# Nanobody recognition of an Aeribacillus DUF1798 protein

The target is a DUF1798 domain-containing protein from Aeribacillus.

Target sequence: MDEEQVRKITEQLLQVIQKSAQRFERTKKEGLEYDFFAEIKPSVDKILPILDEWEIVAKKWINKYHPRYLHSQQIDTAKEHIENIVIQSFFQDTSKVRFKNIKESAEYTLRSMIREMEKK

Starting nanobody, numbered sequentially along the chain: QVQLVESGGGLVQPGGSLRLSCAASGFTFSDYRMIWVRQAPGKGPEWIAYIYGSSSRYRDDSTKGRFTISRDNAKNTLYLQMTSLKPEDTALYYCARISGLLRDLDYRGPGTQVTVSS

Backbone model:
């Protein structure tokens, strides 16, 4: 029951990361400039409630099942990284290396969550 | 706590100049993209320019020719130099930090009013 909700949102956030990576590629390659209020802020604002819900349900799941390889601090870090991934994907001057590192870190945590839920 | 306080607005005649300042505290100022935004009565917010390091971007060429964004990292201060001001530049001007925490940073501080009137 709670696991299905957590899995669904976790998979949704993986899609958000991939969409942001595709945007970042276009931003860099095409030198795109986005309007802050028409494009950037609405995209970030759309994701924030999803991240807030995920934090709550993921931490609740961790507190109930005590998975050995997944801790609440990783949820906090991934939340911060996902928000940064979305916003930083809109800027040409975002470092490719930094973007890749936070993307891979966030994806690792999200996939770890799915893996721990499957072990049950 | 992140704080941004704008100043330097006022009443000015068309063709005049103003320099807006944004004093920042509570974060490592040099690490962040900073943006100027304006909002005229009855209109939505409109970004003007942002700066990261020494690199700046402007929303369009009309403001780029008249407005200059700059920063002084030693003073933790962001600037907007405005020249050749027009009545359509009348608005409340805000600064903001561009980060992954946009929910709480839109329109930090009260802004500073710029009124261009003949």
């Amino acid at each position: 029951m709670d696991e299905e909700q957590v899995r669904k949102i976790t998979e949704q956030l993986l899609q958000v990361i991939q969409k942001s990576a595709q945007r970042f590629e276009r931003t860099k390659k095409e030198g795109l400039e986005y309007d802050f209020f028409a494009e950037i802020k609405p995209s970030v604002d759309k994701i924030l409630p999803i991240l807030d819900e995920w934090e709550i349900v993921a931490k609740k799941w961790i507190n109930k099942y005590h998975p050995r390889y997944l801790h609440s601090q990783q949820i906090d870090t991934a939340k911060e990284h996902i928000e940064n991934i979305v916003i930083q994907s809109f800027f040409q001057d975002t470092s490719k290396v930094r973007f890749k590192n936070i993307k891979e870190s966030a994806e690792y945590t999200l996939r770890s969550m799915i893996r721990e839920m499957e072990k049950k | 706590q992140v704080q941004l306080v704008e100043s330097g607005g006022g009443l000015v005649q068309p063709g005049g100049s103003l320099r807006l300042s944004c004093a920042a505290s509570g974060f490592t100022f040099s690490d962040y993209r900073m943006i100027w935004v304006r909002q005229a009565p009855g209109k939505g917010p409109e970004w003007i320019a942002y700066i990261y390091g020494s690199s700046s971007r402007y929303r369009d060429d009309s403001t780029k020719g008249r407005f200059t964004i700059s920063r002084d990292n030693a003073k933790n201060t962001l600037y907007l130099q405005m020249t050749s001001l027009k009545p359509e530049d009348t608005a409340l001007y805000y600064c903001a930090r561009i980060s992954g925490l946009l929910r709480d940073l839109d329109y930090r501080g009260p802004g500073t009013q710029v009124t261009v009137s003949s």

All structures here are computed models of the target with its binder, and the binding outcomes are predictions drawn from them, not measurements.

## CDR3 and the target helices

The first variant carries p.Gly100His in the binder's CDR3 loop, where glycine only grazes target Glu83, Asn84 and Ile87. It is a better predicted binder and becomes the parent, the design on which further edits are made. His100 has no stable contact, but the pose shifts, bringing binder Leu101 against target Phe36 and binder Leu102 against target Phe36 and Ile40. Binder Arg103 gives up its salt bridge to target Asp52. Replacing a flexible glycine may help by restricting the loop's shape.

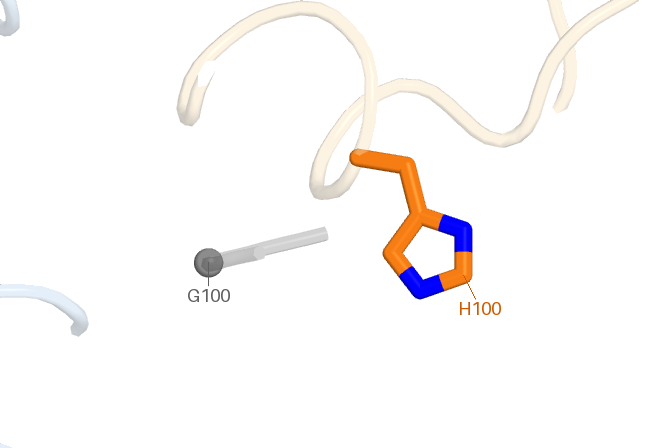
The p.Gly100His site, with the old binder laid onto the new pose, the old residue gray and the new orange; target residues, otherwise blue, are too distant to appear. Throughout, dashed lines are the polar contacts of just the one model drawn; the description keeps to bonds found in a majority of the models.

The edits p.Ile35Met and p.Arg103Lys come together. In CDR1, Ile35 rests on target Phe36, while Arg103 forms a salt bridge with target Glu83, hydrogen-bonds to Asn84 and lies against Ile87. The result is a much poorer predicted binder, with no reliable placement on the target. Both edits preserve the general chemistry of the side chain, and their effects cannot be separated.

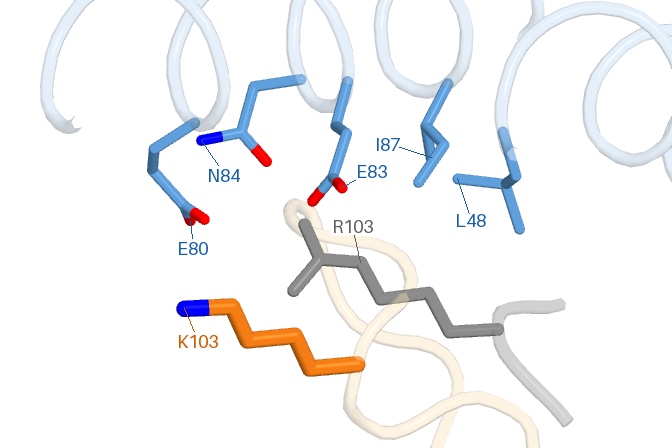
The p.Arg103Lys edit, overlaid on the parent's pose near target Glu83, Asn84 and Ile87.

With p.Leu101Asn, a polar amide replaces the leucine that touches target Phe36. This variant is a far poorer predicted binder. The model settles on no convincing complex, so the cause is uncertain; asparagine may surrender the nonpolar contact without supplying a useful substitute.

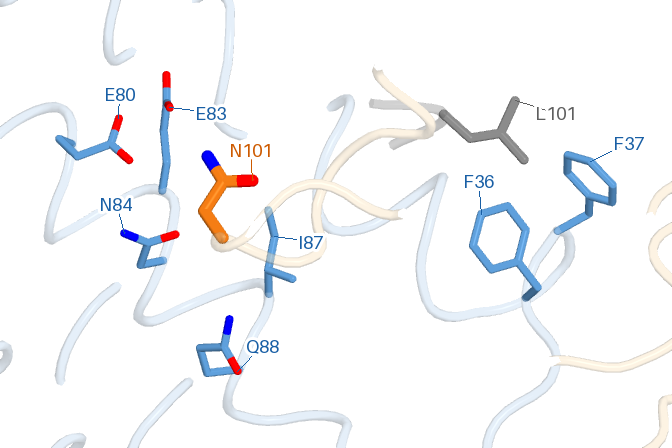
The p.Leu101Asn edit on the parent's pose, with target residues including Phe36, Glu83 and Asn84.

Next door, p.Leu102Trp enlarges a side chain that sits among target Phe36, Ile40, Lys41, Val44 and Ile87. A much poorer predicted binder results, and its position on the target is unresolved. The rigid indole is plausibly too bulky for the space that leucine occupies.

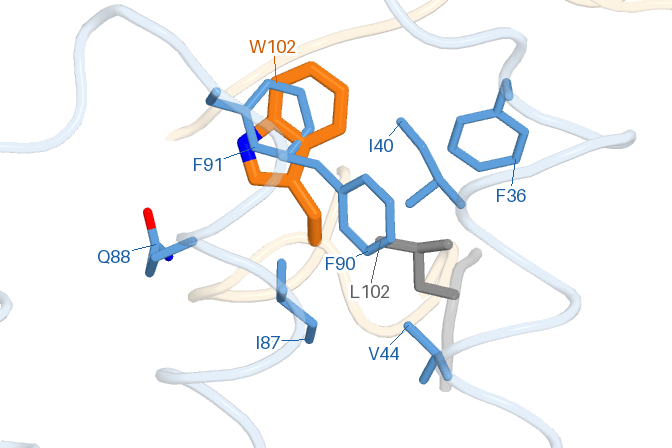
The p.Leu102Trp edit on the parent's pose, beside target Phe36, Ile40, Val44 and Ile87.

Another variant pairs p.Asp104Gly with p.Leu105Phe. Binder Asp104 forms a salt bridge with target Lys41 but also lies near the like charge of target Asp45; binder Leu105 has no lasting contact. Predicted binding is about the same, and the parent stays. Neither new residue engages the target steadily. Removing an attraction and a repulsion together may leave little net change.

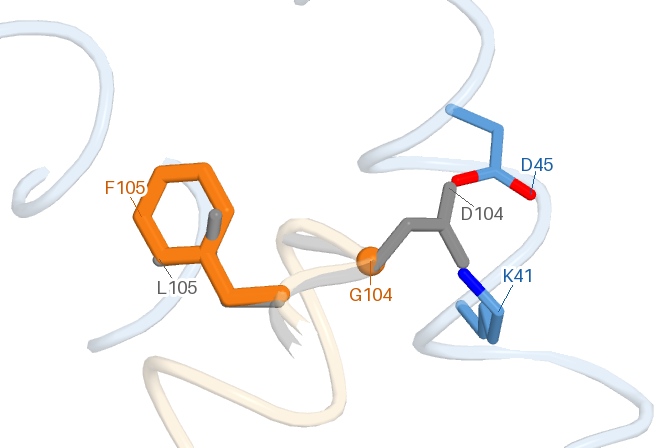
The p.Asp104Gly and p.Leu105Phe edits, with target Lys41 and Asp45.

The edit p.Leu101Arg puts a long, positively charged side chain in place of the leucine on target Phe36. Like the asparagine variant, this is a much poorer predicted binder that lacks a dependable pose. Although the target has acidic residues nearby, arginine may be too large to use them from this position.

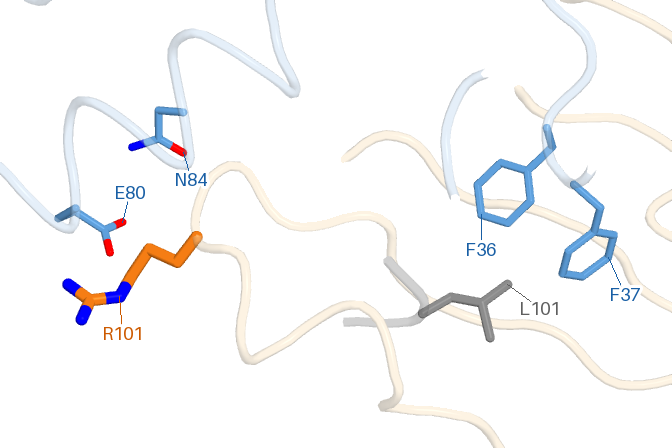
The p.Leu101Arg edit on the parent's pose, with target Phe36, Phe37, Glu80 and Asn84.

In p.Arg103Gln, a neutral amide replaces the arginine that engages target Glu83, Asn84 and Ile87. This edit alone makes a far poorer predicted binder, for which no trustworthy complex emerges. Glutamine can form hydrogen bonds, so the loss suggests that arginine's charge or reach matters.

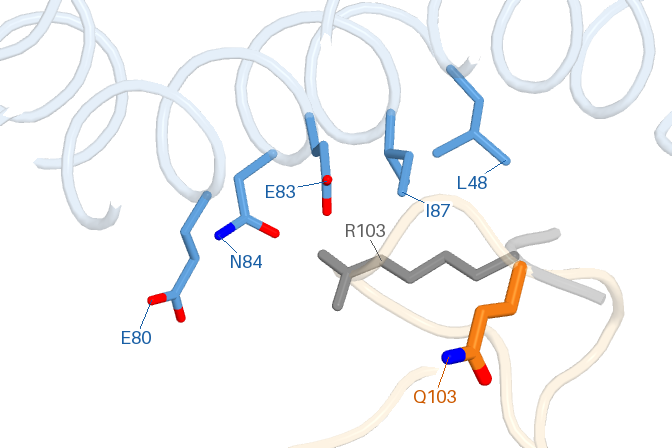
The p.Arg103Gln edit near target Glu83, Asn84 and Ile87.

The edit p.Asp104Gly returns alongside p.Asp106Leu. Binder Asp104 lies near target Lys41 and Asp45, whereas binder Asp106 has no steady partner. The pair gives a better predicted binder, and both edits pass into the parent. Neither new residue holds a contact, but binder Tyr52 gains packing with target Phe91 and a hydrogen bond to Gln92, while binder Val37 leaves target Phe37. Shedding negative charge may suit this acidic site. The earlier neutral pair hints at a role for Leu106, although no variant isolates it.

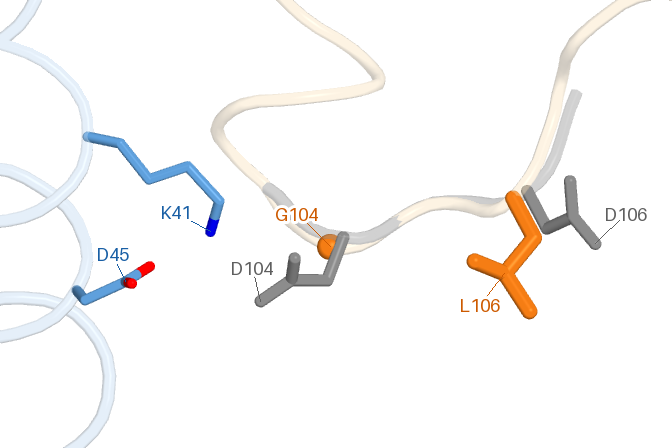
The p.Asp104Gly and p.Asp106Leu edits, with target Lys41 and Asp45.

With p.Leu102Asp, a short acid replaces the leucine nestled among target Phe36, Ile40, Lys41, Val44 and Ile87. The variant is a comparable predicted binder and is not carried forward. Asp102 has no stable contact in the shifted pose. Binder His100 now hydrogen-bonds to target Glu80 and binder Val37 regains target Phe37, while binder Tyr52 loses its recent gains. The rearrangement may compensate for the missing leucine.

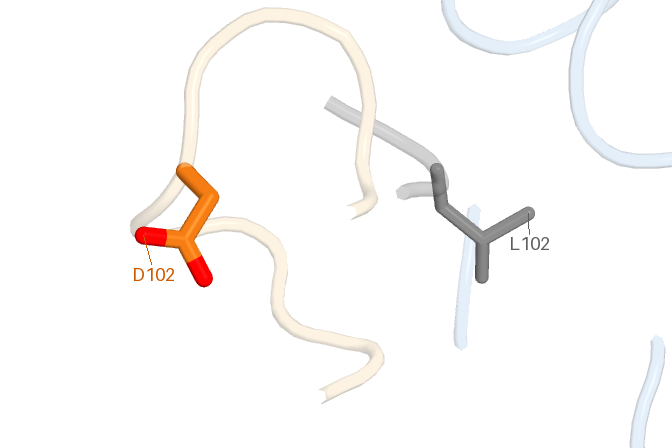
The p.Leu102Asp edit, with the old binder laid onto the new pose and no target residue near enough to draw.

## CDR1, CDR2 and the target loops

In CDR2, p.Arg59Tyr replaces an arginine that only brushes target Asp35. This variant is a poorer predicted binder. Tyr59 finds no steady partner, and the pose moves. Binder Arg103 reaches target Leu48 and Asp52, but binder Ile35 leaves target Phe36, and hydrogen bonds from binder Trp47 and Tyr50 to target Asp35 and Tyr34 disappear. A positive charge near Asp35 may help to align this edge of the interface.

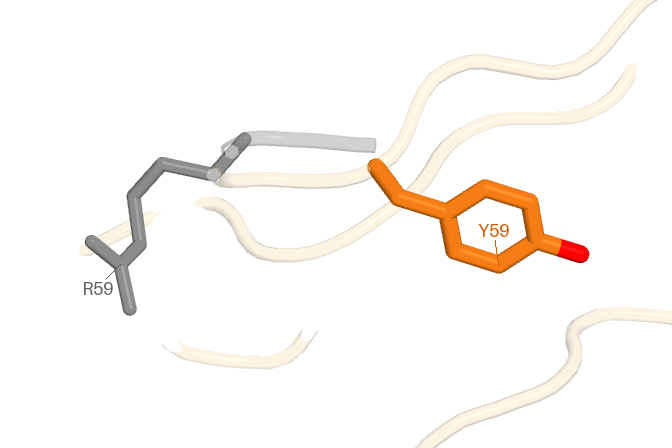
The p.Arg59Tyr edit, with the old binder laid onto the new pose and no target residue within drawing range.

The edit p.Tyr50Trp alters a residue that hydrogen-bonds to the backbone of target Tyr34 and touches target Phe36, Ile40 and Phe91. The outcome is a poorer predicted binder. Trp50 keeps only the Phe91 contact, and binder Tyr52 and Gly53 lose contacts along target Phe91 to Asp93. The larger ring probably cannot reproduce tyrosine's combination of fit and a well-placed hydroxyl.

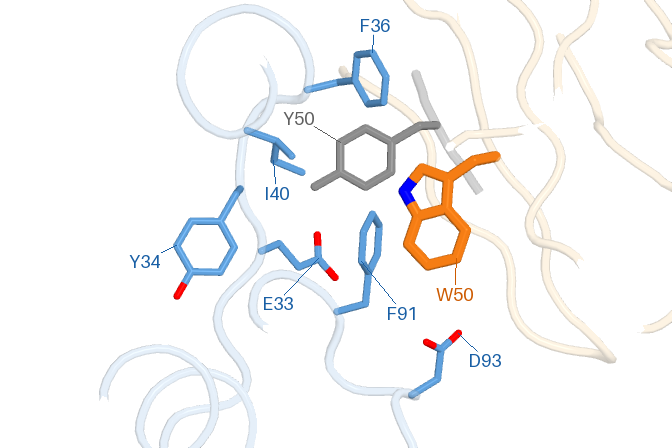
The p.Tyr50Trp edit among target residues including Tyr34, Phe36, Ile40 and Phe91.

With p.Arg59Lys, another base takes the place of the arginine at the fringe of target Asp35. It is neither a better nor a poorer predicted binder to any clear degree, so the parent stands. Lysine makes the same glancing contact. Set beside the tyrosine result, this suggests that charge or flexibility counts for more here than arginine's exact shape.

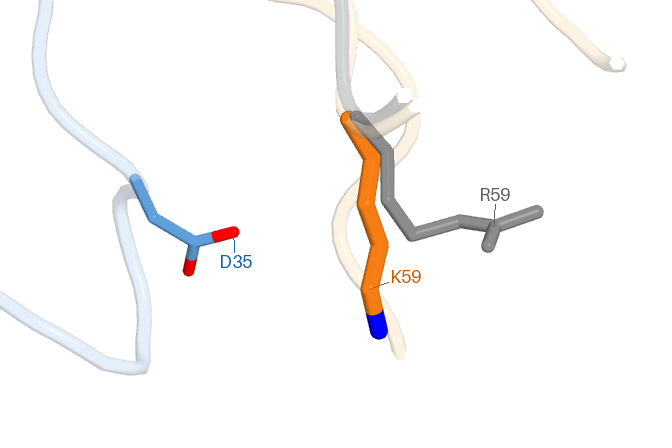
The p.Arg59Lys edit beside target Asp35.

In CDR1, p.Arg33Leu removes a side chain that hydrogen-bonds to target Gln88 and Thr94, forms a salt bridge with Asp93 and lies on Phe91. The variant is a much poorer predicted binder. Leu33 retains only the Phe91 contact, and in the altered pose binder Trp47 parts from target Asp35. Nonpolar packing apparently cannot replace arginine's polar network.

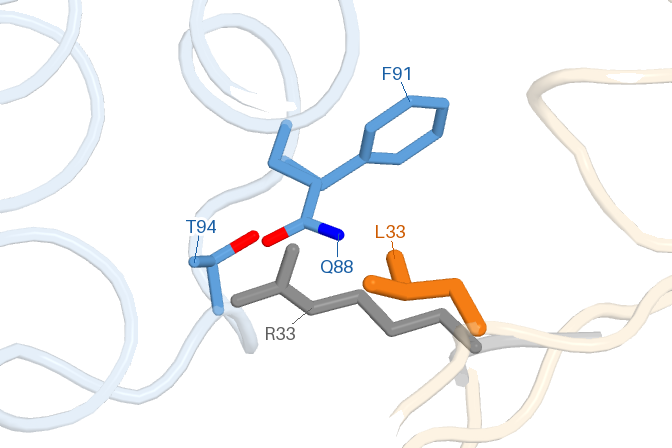
The p.Arg33Leu edit, with the old binder laid onto the new pose near target Gln88, Phe91 and Thr94.

## The helical face and its rim

The edit p.Leu101Ser exchanges the leucine on target Phe36 for a small hydroxyl side chain. This gives a better predicted binder, which becomes the parent. Ser101 hydrogen-bonds to target Glu83, and the pose shifts so that binder Leu102 reaches target Ile47 and binder Val37 meets target Phe37. Binder Tyr50 switches its hydrogen bond from target Tyr34 to Glu33. Serine's small size may allow an arrangement closed to asparagine and arginine, although those were tried in an earlier parent.

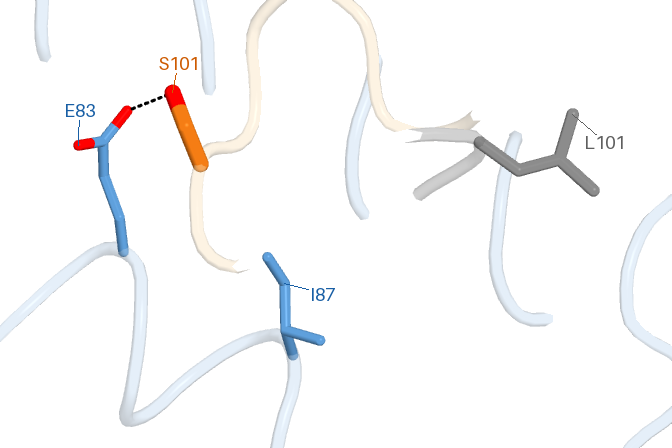
The p.Leu101Ser edit, with the old binder laid onto the new pose beside target Glu83 and Ile87.

Near the start of CDR3, p.Ile98Gly deletes a side chain that touches target Phe36 and Phe91. A far poorer predicted binder results, with no credible docked arrangement. Glycine probably leaves a gap beside the two aromatic rings and may also loosen the loop.

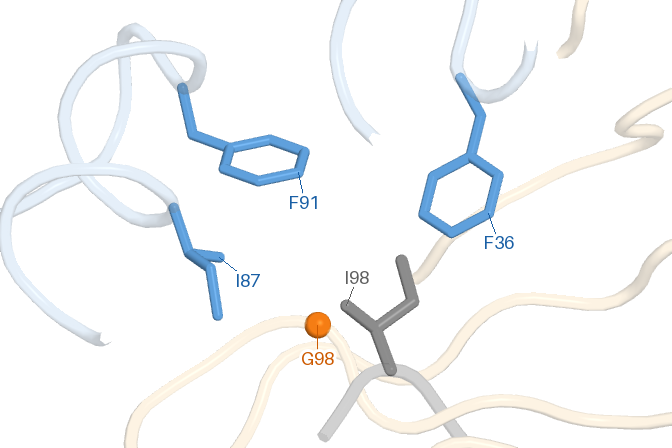
The p.Ile98Gly edit, with target Phe36, Ile87 and Phe91.

The CDR2 edits p.Tyr52Val and p.Ser55Thr both lie near target Asp93, which the tyrosine presses against and the serine only skims. Together they make a poorer predicted binder. Val52 still touches Asp93, while Thr55 has no persistent contact. A smaller packing surface or added branching near the backbone could be responsible, but neither edit is tested alone.

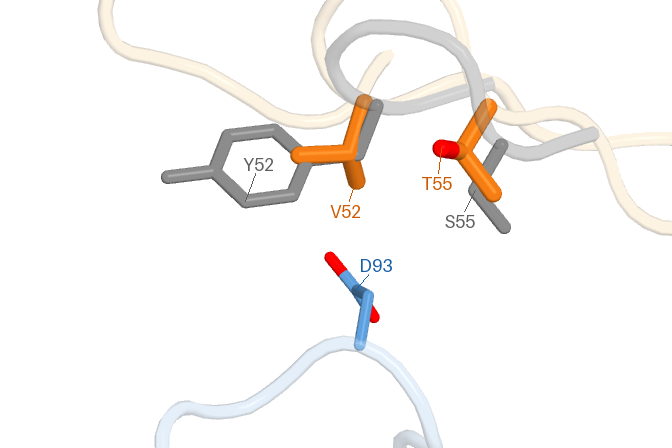
The p.Tyr52Val and p.Ser55Thr edits beside target Asp93.

The edit p.Leu102Arg replaces a leucine now surrounded by target Val44, Ile47, Leu48, Glu83, Val86 and Ile87. The variant is a much poorer predicted binder. Arg102 keeps the backbone hydrogen bond to target Glu83 and forms salt bridges with Asp52 and Glu55, but it leaves the nonpolar pocket and lies against positively charged target Lys79. The new ion pairs seem not to repay the lost packing and the added repulsion.

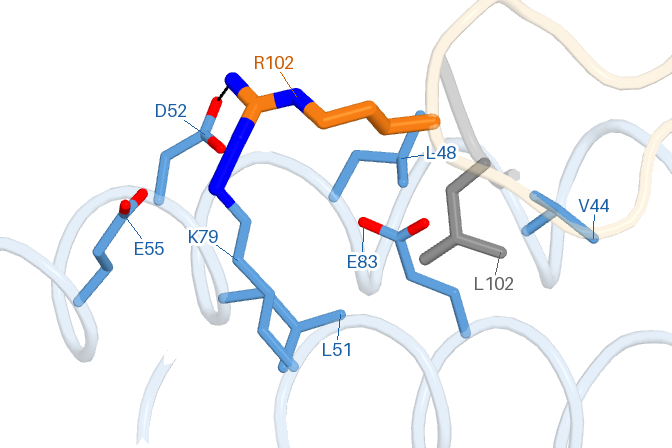
The p.Leu102Arg edit, with target residues including Val44, Leu48, Asp52, Glu55 and Lys79.

With p.His100Gly, the starting residue returns where histidine lightly touches target Glu83, Asn84, Ile87 and Gln88. This is a far poorer predicted binder. Glycine makes similar faint contacts, while binder Leu102 loses target Val86 and binder Arg103 approaches the like charge of target Lys79. These small changes hardly explain so large an effect, which again suggests a role in loop shape.

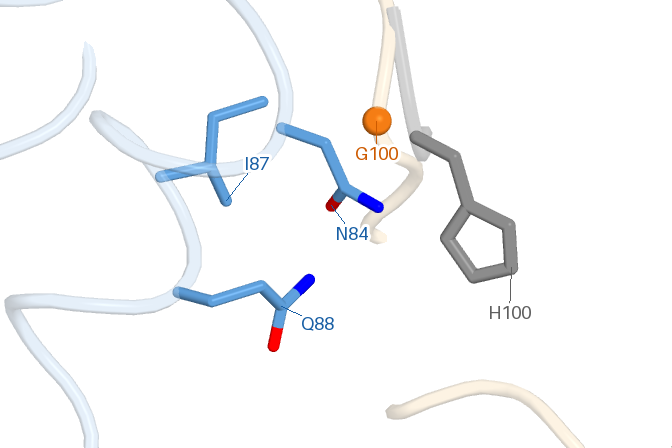
The p.His100Gly edit near target Asn84, Ile87 and Gln88.

A further variant combines p.Arg33Leu and p.Arg103Tyr. Binder Arg33 engages target Gln88, Phe91, Asp93 and Thr94, while binder Arg103 now lies on target Leu48 and pairs with Asp52. The combination is a much poorer predicted binder and cannot be placed with confidence. Losing both salt bridges is a plausible cause, but p.Arg33Leu is already very damaging alone in an earlier parent, so the tyrosine's share is unknown.

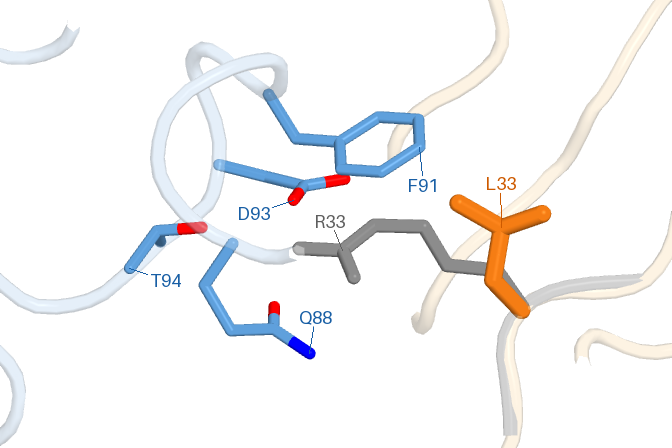
The p.Arg33Leu edit on the parent's pose, with target Gln88, Phe91, Asp93 and Thr94.

## The whole interface

The best design of the series carries p.Gly100His, p.Leu101Ser, p.Asp104Gly and p.Asp106Leu. It is a far better predicted binder than the starting nanobody, and its interface is modeled with moderate confidence.

Final sequence: QVQLVESGGGLVQPGGSLRLSCAASGFTFSDYRMIWVRQAPGKGPEWIAYIYGSSSRYRDDSTKGRFTISRDNAKNTLYLQMTSLKPEDTALYYCARISHSLRGLLYRGPGTQVTVSS

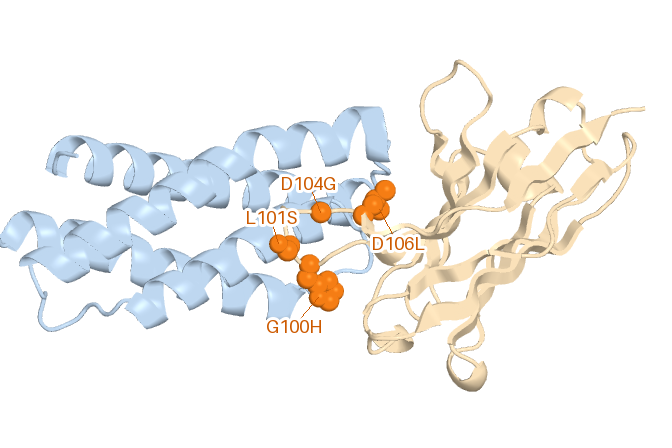
The final complex, with the target pale blue, the binder pale orange and the side chains that differ from the start as orange spheres.

The predictions favor a binder that covers the target's exposed Phe36, Phe37 and Phe91 with nonpolar and aromatic side chains. In the final model, binder Ile35, Val37, Pro45, Trp47, Tyr50, Ile98, Leu105 and Leu106 share this work, although only positions 50 and 98 are tested singly. Binder Leu102 adds packing between the target helices.

Around this core, the predictions favor arginine at binder position 33, for target Gln88, Asp93 and Thr94, and at position 103, for an acidic partner on the helices. A basic residue suits binder position 59. Within CDR3, histidine is preferred to glycine at 100, a small hydroxyl at 101 reaches target Glu83, and Gly104 with Leu106 is preferred to two aspartates.

The changes to avoid in the binder, as modeled, are glycine at 98 or 100, tryptophan at 50 or 102, asparagine at 101, arginine at 101 or 102, tyrosine at 59, Val52 paired with Thr55, and the loss of Arg33 or Arg103.